# Reshaping a nanobody against a DUF1828 protein

The target is a DUF1828 domain-containing protein from Companilactobacillus.

Target sequence: MTSIANDKKKRESKMDNDSYLTFPFEMGTLKEIKIRKIISGDQISLTDDGKVVRELILAGIGLNQVQECATKFGVDFDNQTLTITTDIDHVKMAKDKILQTMLLLATR

Starting nanobody: QVQLQESGGGLVQAGGSLRLSCAASGNTVSRMPVGWYRQAPGKEREFVAGIIGDTTLYADSVKGRFTISRDNAKNTVYLQMNSLKPEDTAVYYCAAVTGPLLTSYWGQGTQVTVSS

This is the structural model for those sequences.
Amino acid sequence: MTSIANDKKKRESKMDNDSYLTFPFEMGTLKEIKIRKIISGDQISLTDDGKVVRELILAGIGLNQVQECATKFGVDFDNQTLTITTDIDHVKMAKDKILQTMLLLATR
Amino acid sequence: QVQLQESGGGLVQAGGSLRLSCAASGNTVSRMPVGWYRQAPGKEREFVAGIIGDTTLYADSVKGRFTISRDNAKNTVYLQMNSLKPEDTAVYYCAAVTGPLLTSYWGQGTQVTVSS
């Protein structure tokens, strides 16, 4: 009498190419801010995946305001998503710029 | 509801230093972006410095002279202002942003006057 019970699929799946920078402050309805970090070769991209932009829009901040502020800090705004791409050696500066953009857009 | 109270302003000679304080109640300063802004007579309000999580941000005109910091135990954000110039003369305001509609909460301001 042998019963091979198994197993299970692991409910948890790892997203091998995705990692997040998590910031413990609230933005609109978000309880914390997650910025997705994407590594491709020698480049790294940081993106809000449009989630922070959605909160800004819901709070009444216009798309033109988002574009102008993003451009000022060298952050790309496209498809209602904020993204900054840089060499992997400059990820701290890229983080500072995308957060700066969010701070100045959110403070009225 | 967040309340912010600035203190530490005053009259100081050029080259001197002041430390401004922004005491918060109603939410913790580590959970919301906090910034310092200033407005001189006849001018628009301008960003001075900000703190978001562990990241600090500065306007170019104050970089190297001003330092923003946070004391979570006192629920207070500070602006240390060194090498003050007459051009730094303004009312300084702290502001925080929180809540689902990104409400900005402002202090009442503290006057900084730098004499030459």
């Amino acid at each position: 009498m042998t019963s091979i019970a198994n197993d299970k699929k692991k409910r948890e799946s790892k997203m091998d190419n995705d990692s997040y920078l998590t910031f413990p402050f609230e933005m609109g309805t978000l309880k914390e801010i997650k910025i997705r970090k994407i590594i491709s070769g020698d480049q790294i991209s940081l993106t809000d995946d449009g989630k922070v932009v959605r909160e800004l829009i819901l709070a009444g901040i216009g798309l033109n305001q988002v574009q102008e502020c993003a451009t000022k800090f060298g952050v790309d705004f496209d498809n209602q998503t904020l993204t900054i791409t840089t060499d992997i050696d400059h990820v701290k500066m890229a983080k500072d710029k995308i957060l700066q953009t969010m701070l100045l857009l959110a403070t009225r | 509801q967040v309340q912010l109270q600035e203190s530490g302003g005053g009259l100081v000679q050029a080259g001197g230093s002041l430390r401004l304080s922004c005491a918060a109640s109603g939410n913790t300063v580590s959970r919301m972006p906090v910034g310092w802004y200033r407005q001189a007579p006849g001018k628009e309000r301008e960003f001075v410095a900000g703190i978001i999580g562990d990241t600090t941000l500065y306007a170019d005109s104050v970089k190297g002279r001003f330092t923003i910091s946070r004391d979570n135990a006192k629920n207070t954000v500070y602006l240390q202002m060194n090498s003050l110039k007459p051009e730094d003369t303004a009312v300084y305001y702290c502001a925080a942003v929180t809540g689902p509609l990104l409400t900005s909460y402002w202090g009442q301001g503290t006057q900084v006057t730098v004499s030459s």

Numbering runs sequentially along each chain, without an antibody scheme. All structures here are computed, and the effect of each replacement is inferred from the modelled interface rather than measured.

In the starting design, CDR1 meets a target loop: binder Pro33 rests on Phe25, and binder Arg31 forms a salt bridge and a backbone hydrogen bond with Glu26. In CDR2, Ile52, Thr55 and Leu57 cover target Phe25 and the helix carrying Leu99, Gln100 and Leu103. Framework Phe47 and Tyr37 continue along that helix to target Leu104 and Thr107. In CDR3, Val97 lies against target Ala106 and Thr107, Leu102 nestles among target Met27, Gly28, Leu56 and Ala59, and both Leu102 and Ser104 hydrogen-bond to target Arg108. This design is the first running best.

## L57F and S104D

Predicted affinity is lower than for the starting design, and the mutant has no reliable pose. Binder Leu57 formerly lay against target Gln100, and binder Ser104 bonded to the Arg108 backbone. A larger ring or a new charge could disturb these contacts, but their effects cannot be separated.

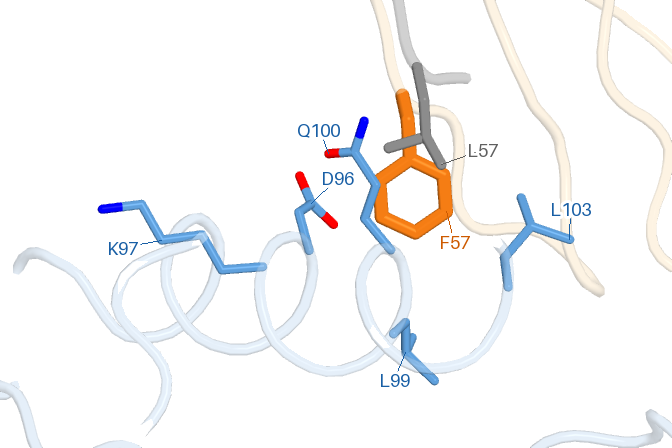
L57F near target Leu99, Gln100 and Leu103, with the old side chain gray, the new one orange and target residues blue. Each close-up shows one of several predicted models, with close polar atoms joined by dashes; the discussion ignores those that don't recur across predictions.

## R31K and T55Y

Predicted affinity rises sharply. Where binder Thr55 reached only target Leu99, Tyr55 also lies against Phe23, Lys95 and Asp96 and hydrogen-bonds to Asp96. An aromatic ring with a polar tip suits this mix of greasy and charged neighbors. Binder Leu57 also gains contact with target Asp96 and Leu99. Lys31 gives up arginine's bonds to target Glu26, so tyrosine is the likelier source of the gain, though it is not isolated. Both replacements enter the running best.

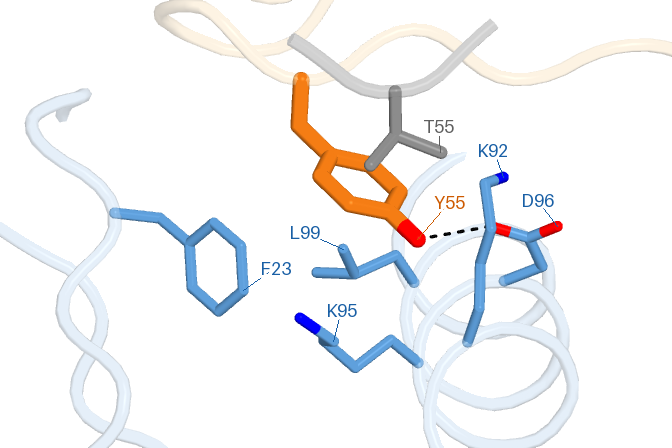
T55Y beside target Phe23, Lys95, Asp96 and Leu99.

## Y55Q and L57F

This mutant underperforms the running best in silico. Binder Gln55 still reaches target Phe23, Lys95 and Leu99 but loses Asp96, hydrogen bond included. Phe57 keeps leucine's partners and adds target Leu103. That extra contact apparently does not make up for the missing tyrosine.

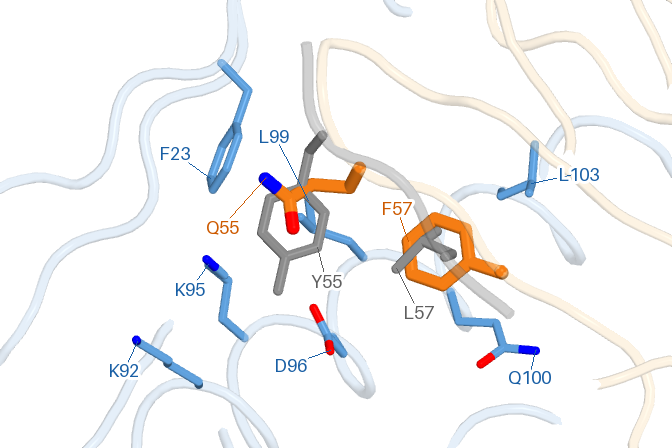
Y55Q and L57F among target Phe23, Asp96, Leu99, Gln100 and Leu103.

## Y55R and L102V

Predicted affinity falls steeply, and no dependable pose emerges. Arginine at binder position 55 trades the tyrosine ring for a positive charge near target Lys95. Valine shortens binder Leu102, which reached target Met27, Leu56, Ala59 and Ala106. Either change could weaken a well-packed patch.

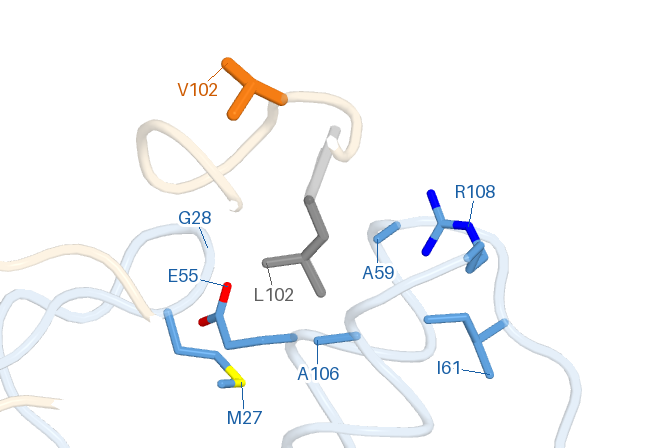
L102V laid onto the earlier design's pose, near target Met27, Ala59 and Ala106.

## P100Y and S104Y

Predicted affinity is much lower, with the binder's placement uncertain. Binder Pro100 only grazed target Gly28, while Ser104 sat against target Arg108 and bonded to its backbone. Two large rings may crowd CDR3, and removing proline may also change the loop's shape.

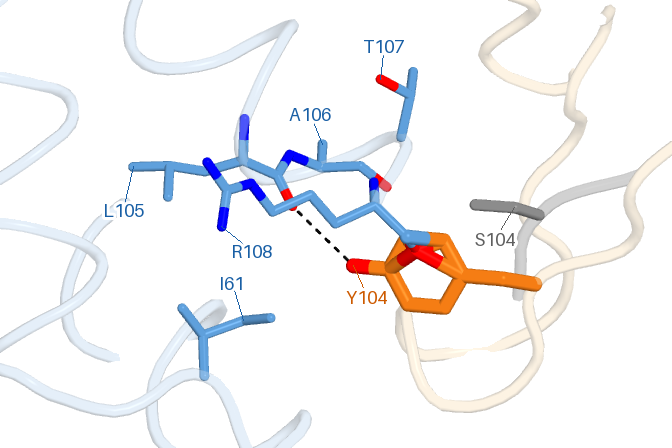
S104Y near target Ala106, Thr107 and Arg108.

## G53M, L57R and G99L

In silico, the mutant underperforms badly and fails to settle into a credible pose. Binder Gly53 and Gly99 only skimmed target Phe25 and Gly28, respectively, but glycine permits turns that other residues resist. Arg57 also puts a charge where leucine covered target Asp96, Leu99 and Gln100. Any of the three could be responsible.

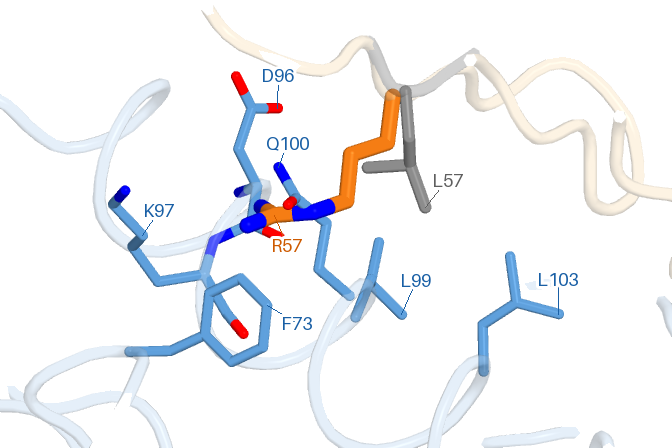
L57R laid onto the earlier design's pose, near target Asp96, Leu99 and Gln100.

## S30I, P33Y and V97N

Predicted affinity falls. Binder position 30 makes no lasting contact before or after. Tyr33 keeps proline's contact with target Phe25 and adds Leu103. Asn97 exchanges valine's packing on target Ala106 and Thr107 for contact with Phe25 and a bond to the Ala106 backbone. Meanwhile, binder Tyr37 loses its hydrogen bond to target Thr107, and binder Phe47 leaves Leu103 and Leu104. The local gains may come at the framework's expense.

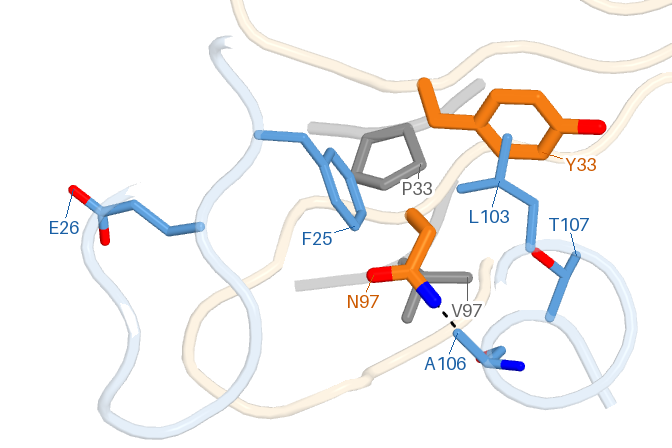
V97N and P33Y near target Phe25, Leu103, Ala106 and Thr107.

## Y58L, L102Q and S104Y

A large drop in predicted affinity follows, and the pose is unresolved. Binder Tyr58 had only brushed target Gln100. The likelier problems lie in CDR3, where polar Gln102 replaces a leucine in largely hydrophobic surroundings and bulky Tyr104 replaces the serine beside target Arg108.

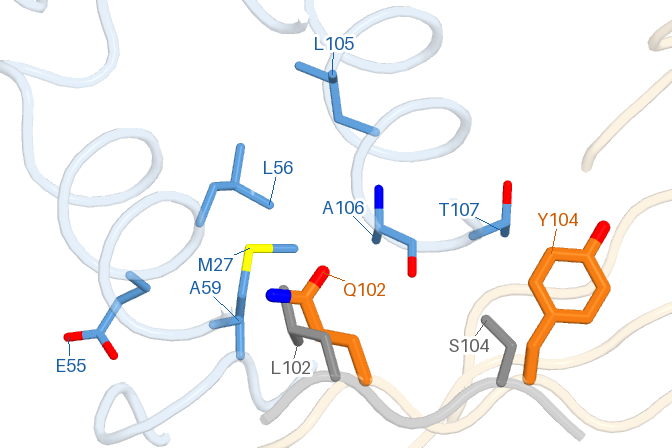
L102Q and S104Y near target Met27, Leu56, Ala59 and Thr107.

## Y55T and L101Y

The running best outperforms this mutant in silico. Back as threonine, binder position 55 keeps only target Leu99, losing Phe23, Lys95 and Asp96. Tyr101 lacks leucine's backbone bond to target Arg108 and just grazes Ala59. Binder Ser104 also loses its Arg108 bond. The shrunken patch at position 55 is a plausible cause, though CDR3 changes too.

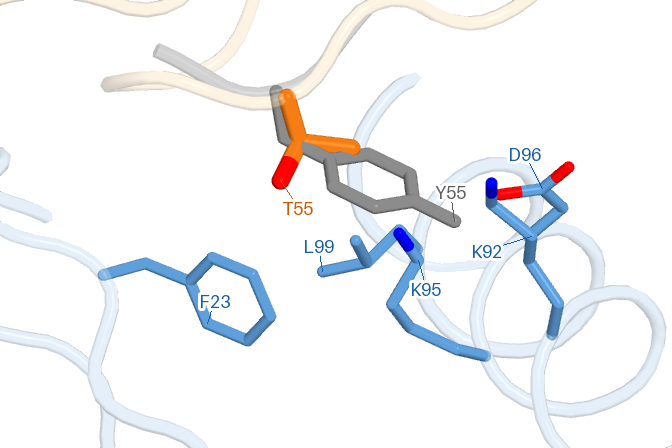
Y55T beside target Phe23, Lys95, Asp96 and Leu99.

## L101I and S104F

Predicted affinity is far lower, and the complex cannot be placed with confidence. Binder Leu101 and Ser104 both formed hydrogen bonds with target Arg108. Isoleucine keeps leucine's size but branches nearer the backbone, while phenylalanine adds considerable bulk, so crowding at position 104 seems the stronger suspect.

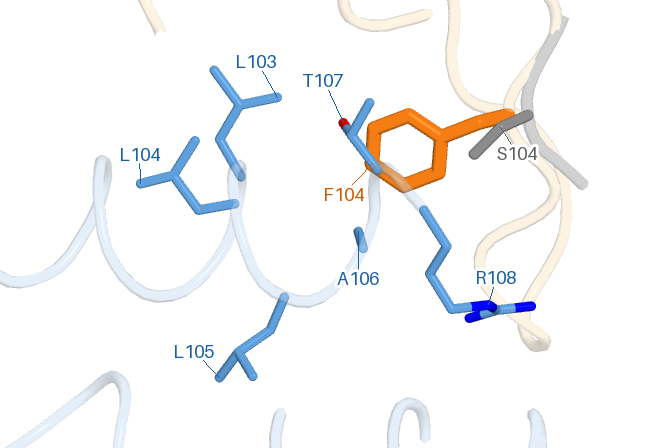
S104F laid onto the earlier design's pose, near target Ala106, Thr107 and Arg108.

## P100R, L101T and S104A

Predicted affinity is higher. Binder Arg100 only skims target Glu26 and Gly28, and Thr101 has no lasting contact. Ala104 rests on target Thr107 instead of bonding to Arg108. Binder Ala95 gains Thr107 and binder Ile52 gains Pro24 and Leu99, while binder Phe47 leaves Leu103 and Leu104. The Arg108 bonds from positions 101 and 104 thus appear dispensable, and a small side chain may let CDR3 settle against Thr107. All three replacements are carried forward, with the credit unassigned.

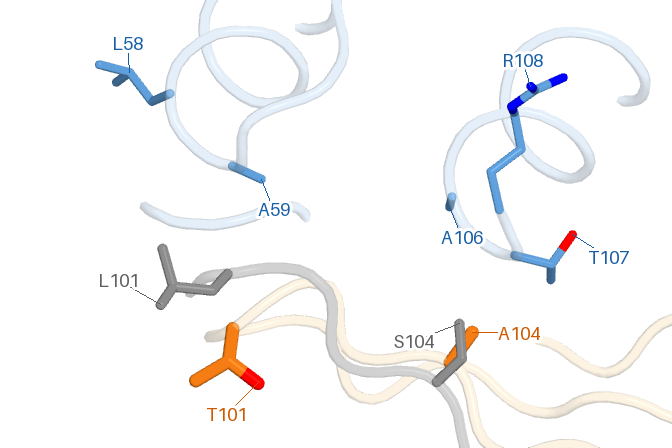
S104A and L101T near target Ala59, Thr107 and Arg108.

## G53A, L102I and A104Y

The mutant underperforms by a wide margin in silico, without a trustworthy pose. Alanine adds a methyl where binder Gly53 grazed target Pro24. Isoleucine reshapes the side chain that fitted target Met27, Leu56 and Ala59, and tyrosine greatly enlarges the one on target Thr107. Each could spoil a close fit.

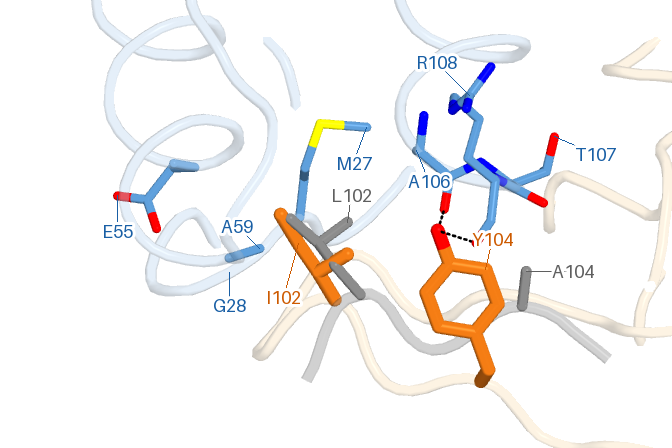
L102I and A104Y near target Met27, Ala59 and Thr107.

## V29I and T98R

Predicted affinity rises substantially. Neither binder position holds a steady target contact before or after, and a salt bridge between binder Lys63 and target Asp96 disappears. The contacts do not explain the gain, although an effect on the shapes of CDR1 and CDR3 is possible. Both replacements join the running best.

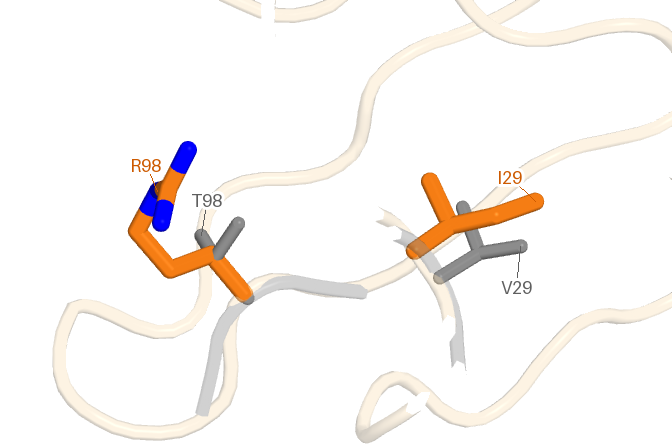
V29I and T98R, with no target residue close enough to be drawn.

## P33T and Y58N

Here predicted affinity falls a long way. Binder Thr33 contacts target Leu103 instead of proline's partner, Phe25. Asn58 retains the backbone hydrogen bond to target Gln100. Binder Phe47 regains Leu103, but binder Ile52, Leu57 and Ala95 lose target Pro24, Asp96 and Thr107, respectively. These scattered losses suggest a shifted binder, perhaps because proline's rigid ring helped seat it.

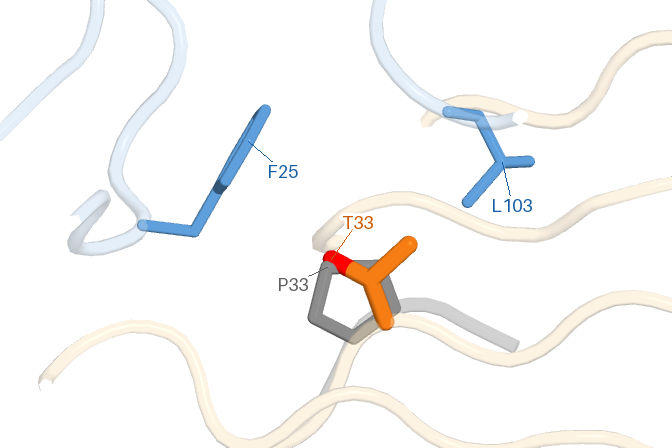
P33T near target Phe25 and Leu103.

## I52M, G53N and Y55I

Predicted affinity is markedly lower. Binder Met52 keeps target Phe25 and Leu99 but loses Pro24, while Asn53 picks up Phe25. Ile55 preserves the hydrophobic contacts with target Phe23 and Leu99, yet loses Lys95 and Asp96 and has no hydroxyl to donate a hydrogen bond. Hydrophobicity alone seems a poor substitute for tyrosine, although the other replacements may contribute.

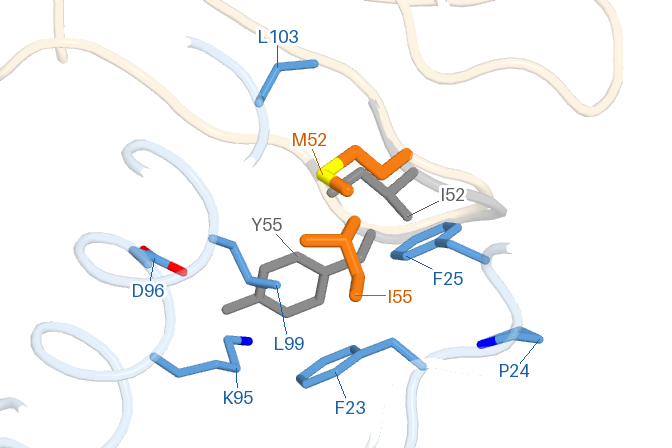
Y55I and I52M among target Phe23, Pro24, Phe25, Asp96 and Leu99.

## V34A, G53F and Y55T

This mutant heavily underperforms in silico. Binder Ala34, like valine, only brushes target Leu103. Phe53 rests on target Pro24 as binder Ile52 loses it, so one contact may simply displace another. Thr55 makes only glancing contact with target Phe23, Lys95 and Leu99 and has no Asp96 bond, which probably adds to the cost.

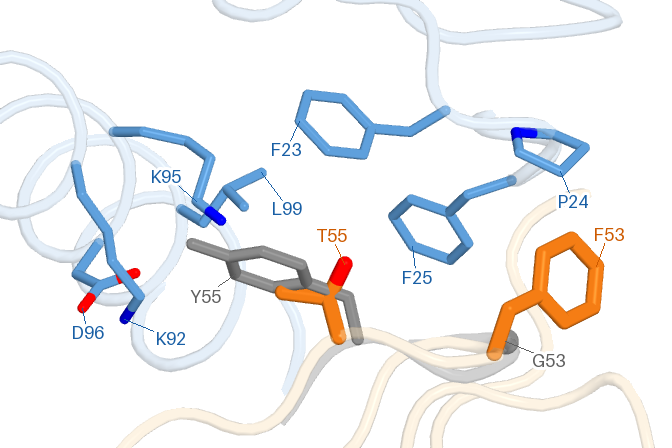
Y55T and G53F near target Phe23, Pro24, Asp96 and Leu99.

## G53S and R98Y

Predicted affinity is lower than for the running best. Binder Ser53 sits closer against target Pro24 than glycine did, and again binder Ile52 loses that contact. Tyr98, like arginine, has no steady target partner. Even a small side chain at 53 may disturb CDR2, but an indirect cost from losing Arg98 is also possible.

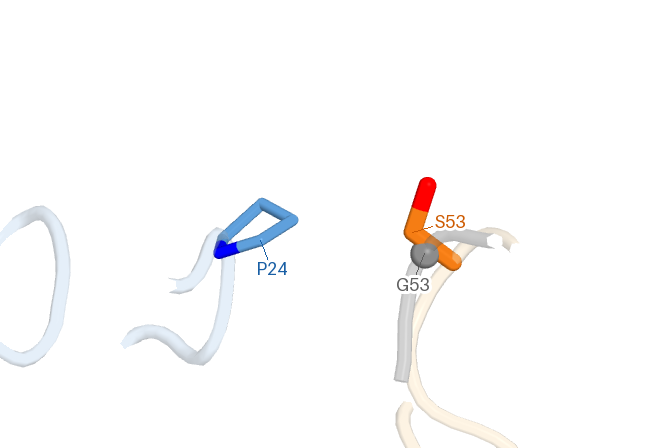
G53S beside target Pro24.

## L102N and A104Y

Predicted affinity falls sharply, leaving no convincing pose. Short, polar Asn102 replaces the binder leucine that spanned target Met27, Glu55, Leu56 and Ala59. Tyr104 puts a large ring where alanine fitted against target Thr107. Lost hydrophobic packing and added crowding are both plausible causes.

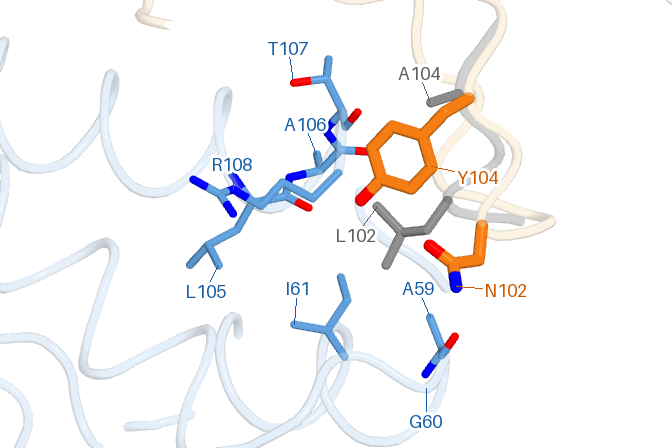
L102N and A104Y laid onto the earlier design's pose, near target Ala59, Thr107 and Arg108.

## The final design

The overall best is the mutant that introduces V29I and T98R, and it also carries R31K, T55Y, P100R, L101T and S104A. Its predicted affinity is far higher than the starting design's, and its interface is modelled with confidence.

Final sequence: QVQLQESGGGLVQAGGSLRLSCAASGNTISKMPVGWYRQAPGKEREFVAGIIGDYTLYADSVKGRFTISRDNAKNTVYLQMNSLKPEDTAVYYCAAVRGRTLTAYWGQGTQVTVSS

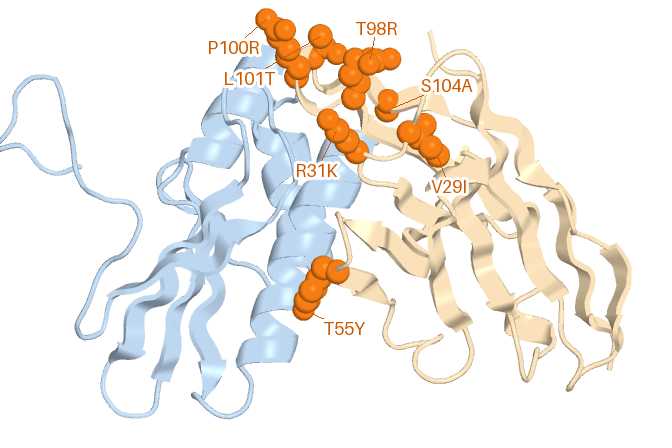
The final complex, with the target pale blue, the binder pale orange and side chains that differ from the start as orange spheres.

## What this target wants from a binder

Every mutant combines replacements, so preferences at single positions remain inferences. The predictions favor broad coverage of the target's Phe23–Phe25 segment and its Lys95–Thr107 helix. Binder Tyr55 offers a ring for target Phe23 and Leu99 and a hydrogen bond to Asp96. Ile52 and Leu57 extend that patch with aliphatic side chains, while Pro33 covers target Phe25.

In CDR3, the predictions favor leucine at 102 against target Met27, Leu56 and Ala59, and compact Ala95, Val97 and Ala104 around target Thr107. Ile29 and Arg98 are favored as a pair, for reasons the contacts leave open. The framework contributes too: Tyr37 and Trp106 hydrogen-bond to target Thr107, Phe47 meets Phe73 and Gln100, and Glu44 and Asp60 form salt bridges with target Lys72 and Lys97, respectively.

The predictions argue against replacing binder Tyr55, Pro33 or Gly53, changing the shape or polarity of Leu102, or placing an aromatic ring at 104. They favor preserving the fit across the whole surface over adding a contact that displaces its neighbors.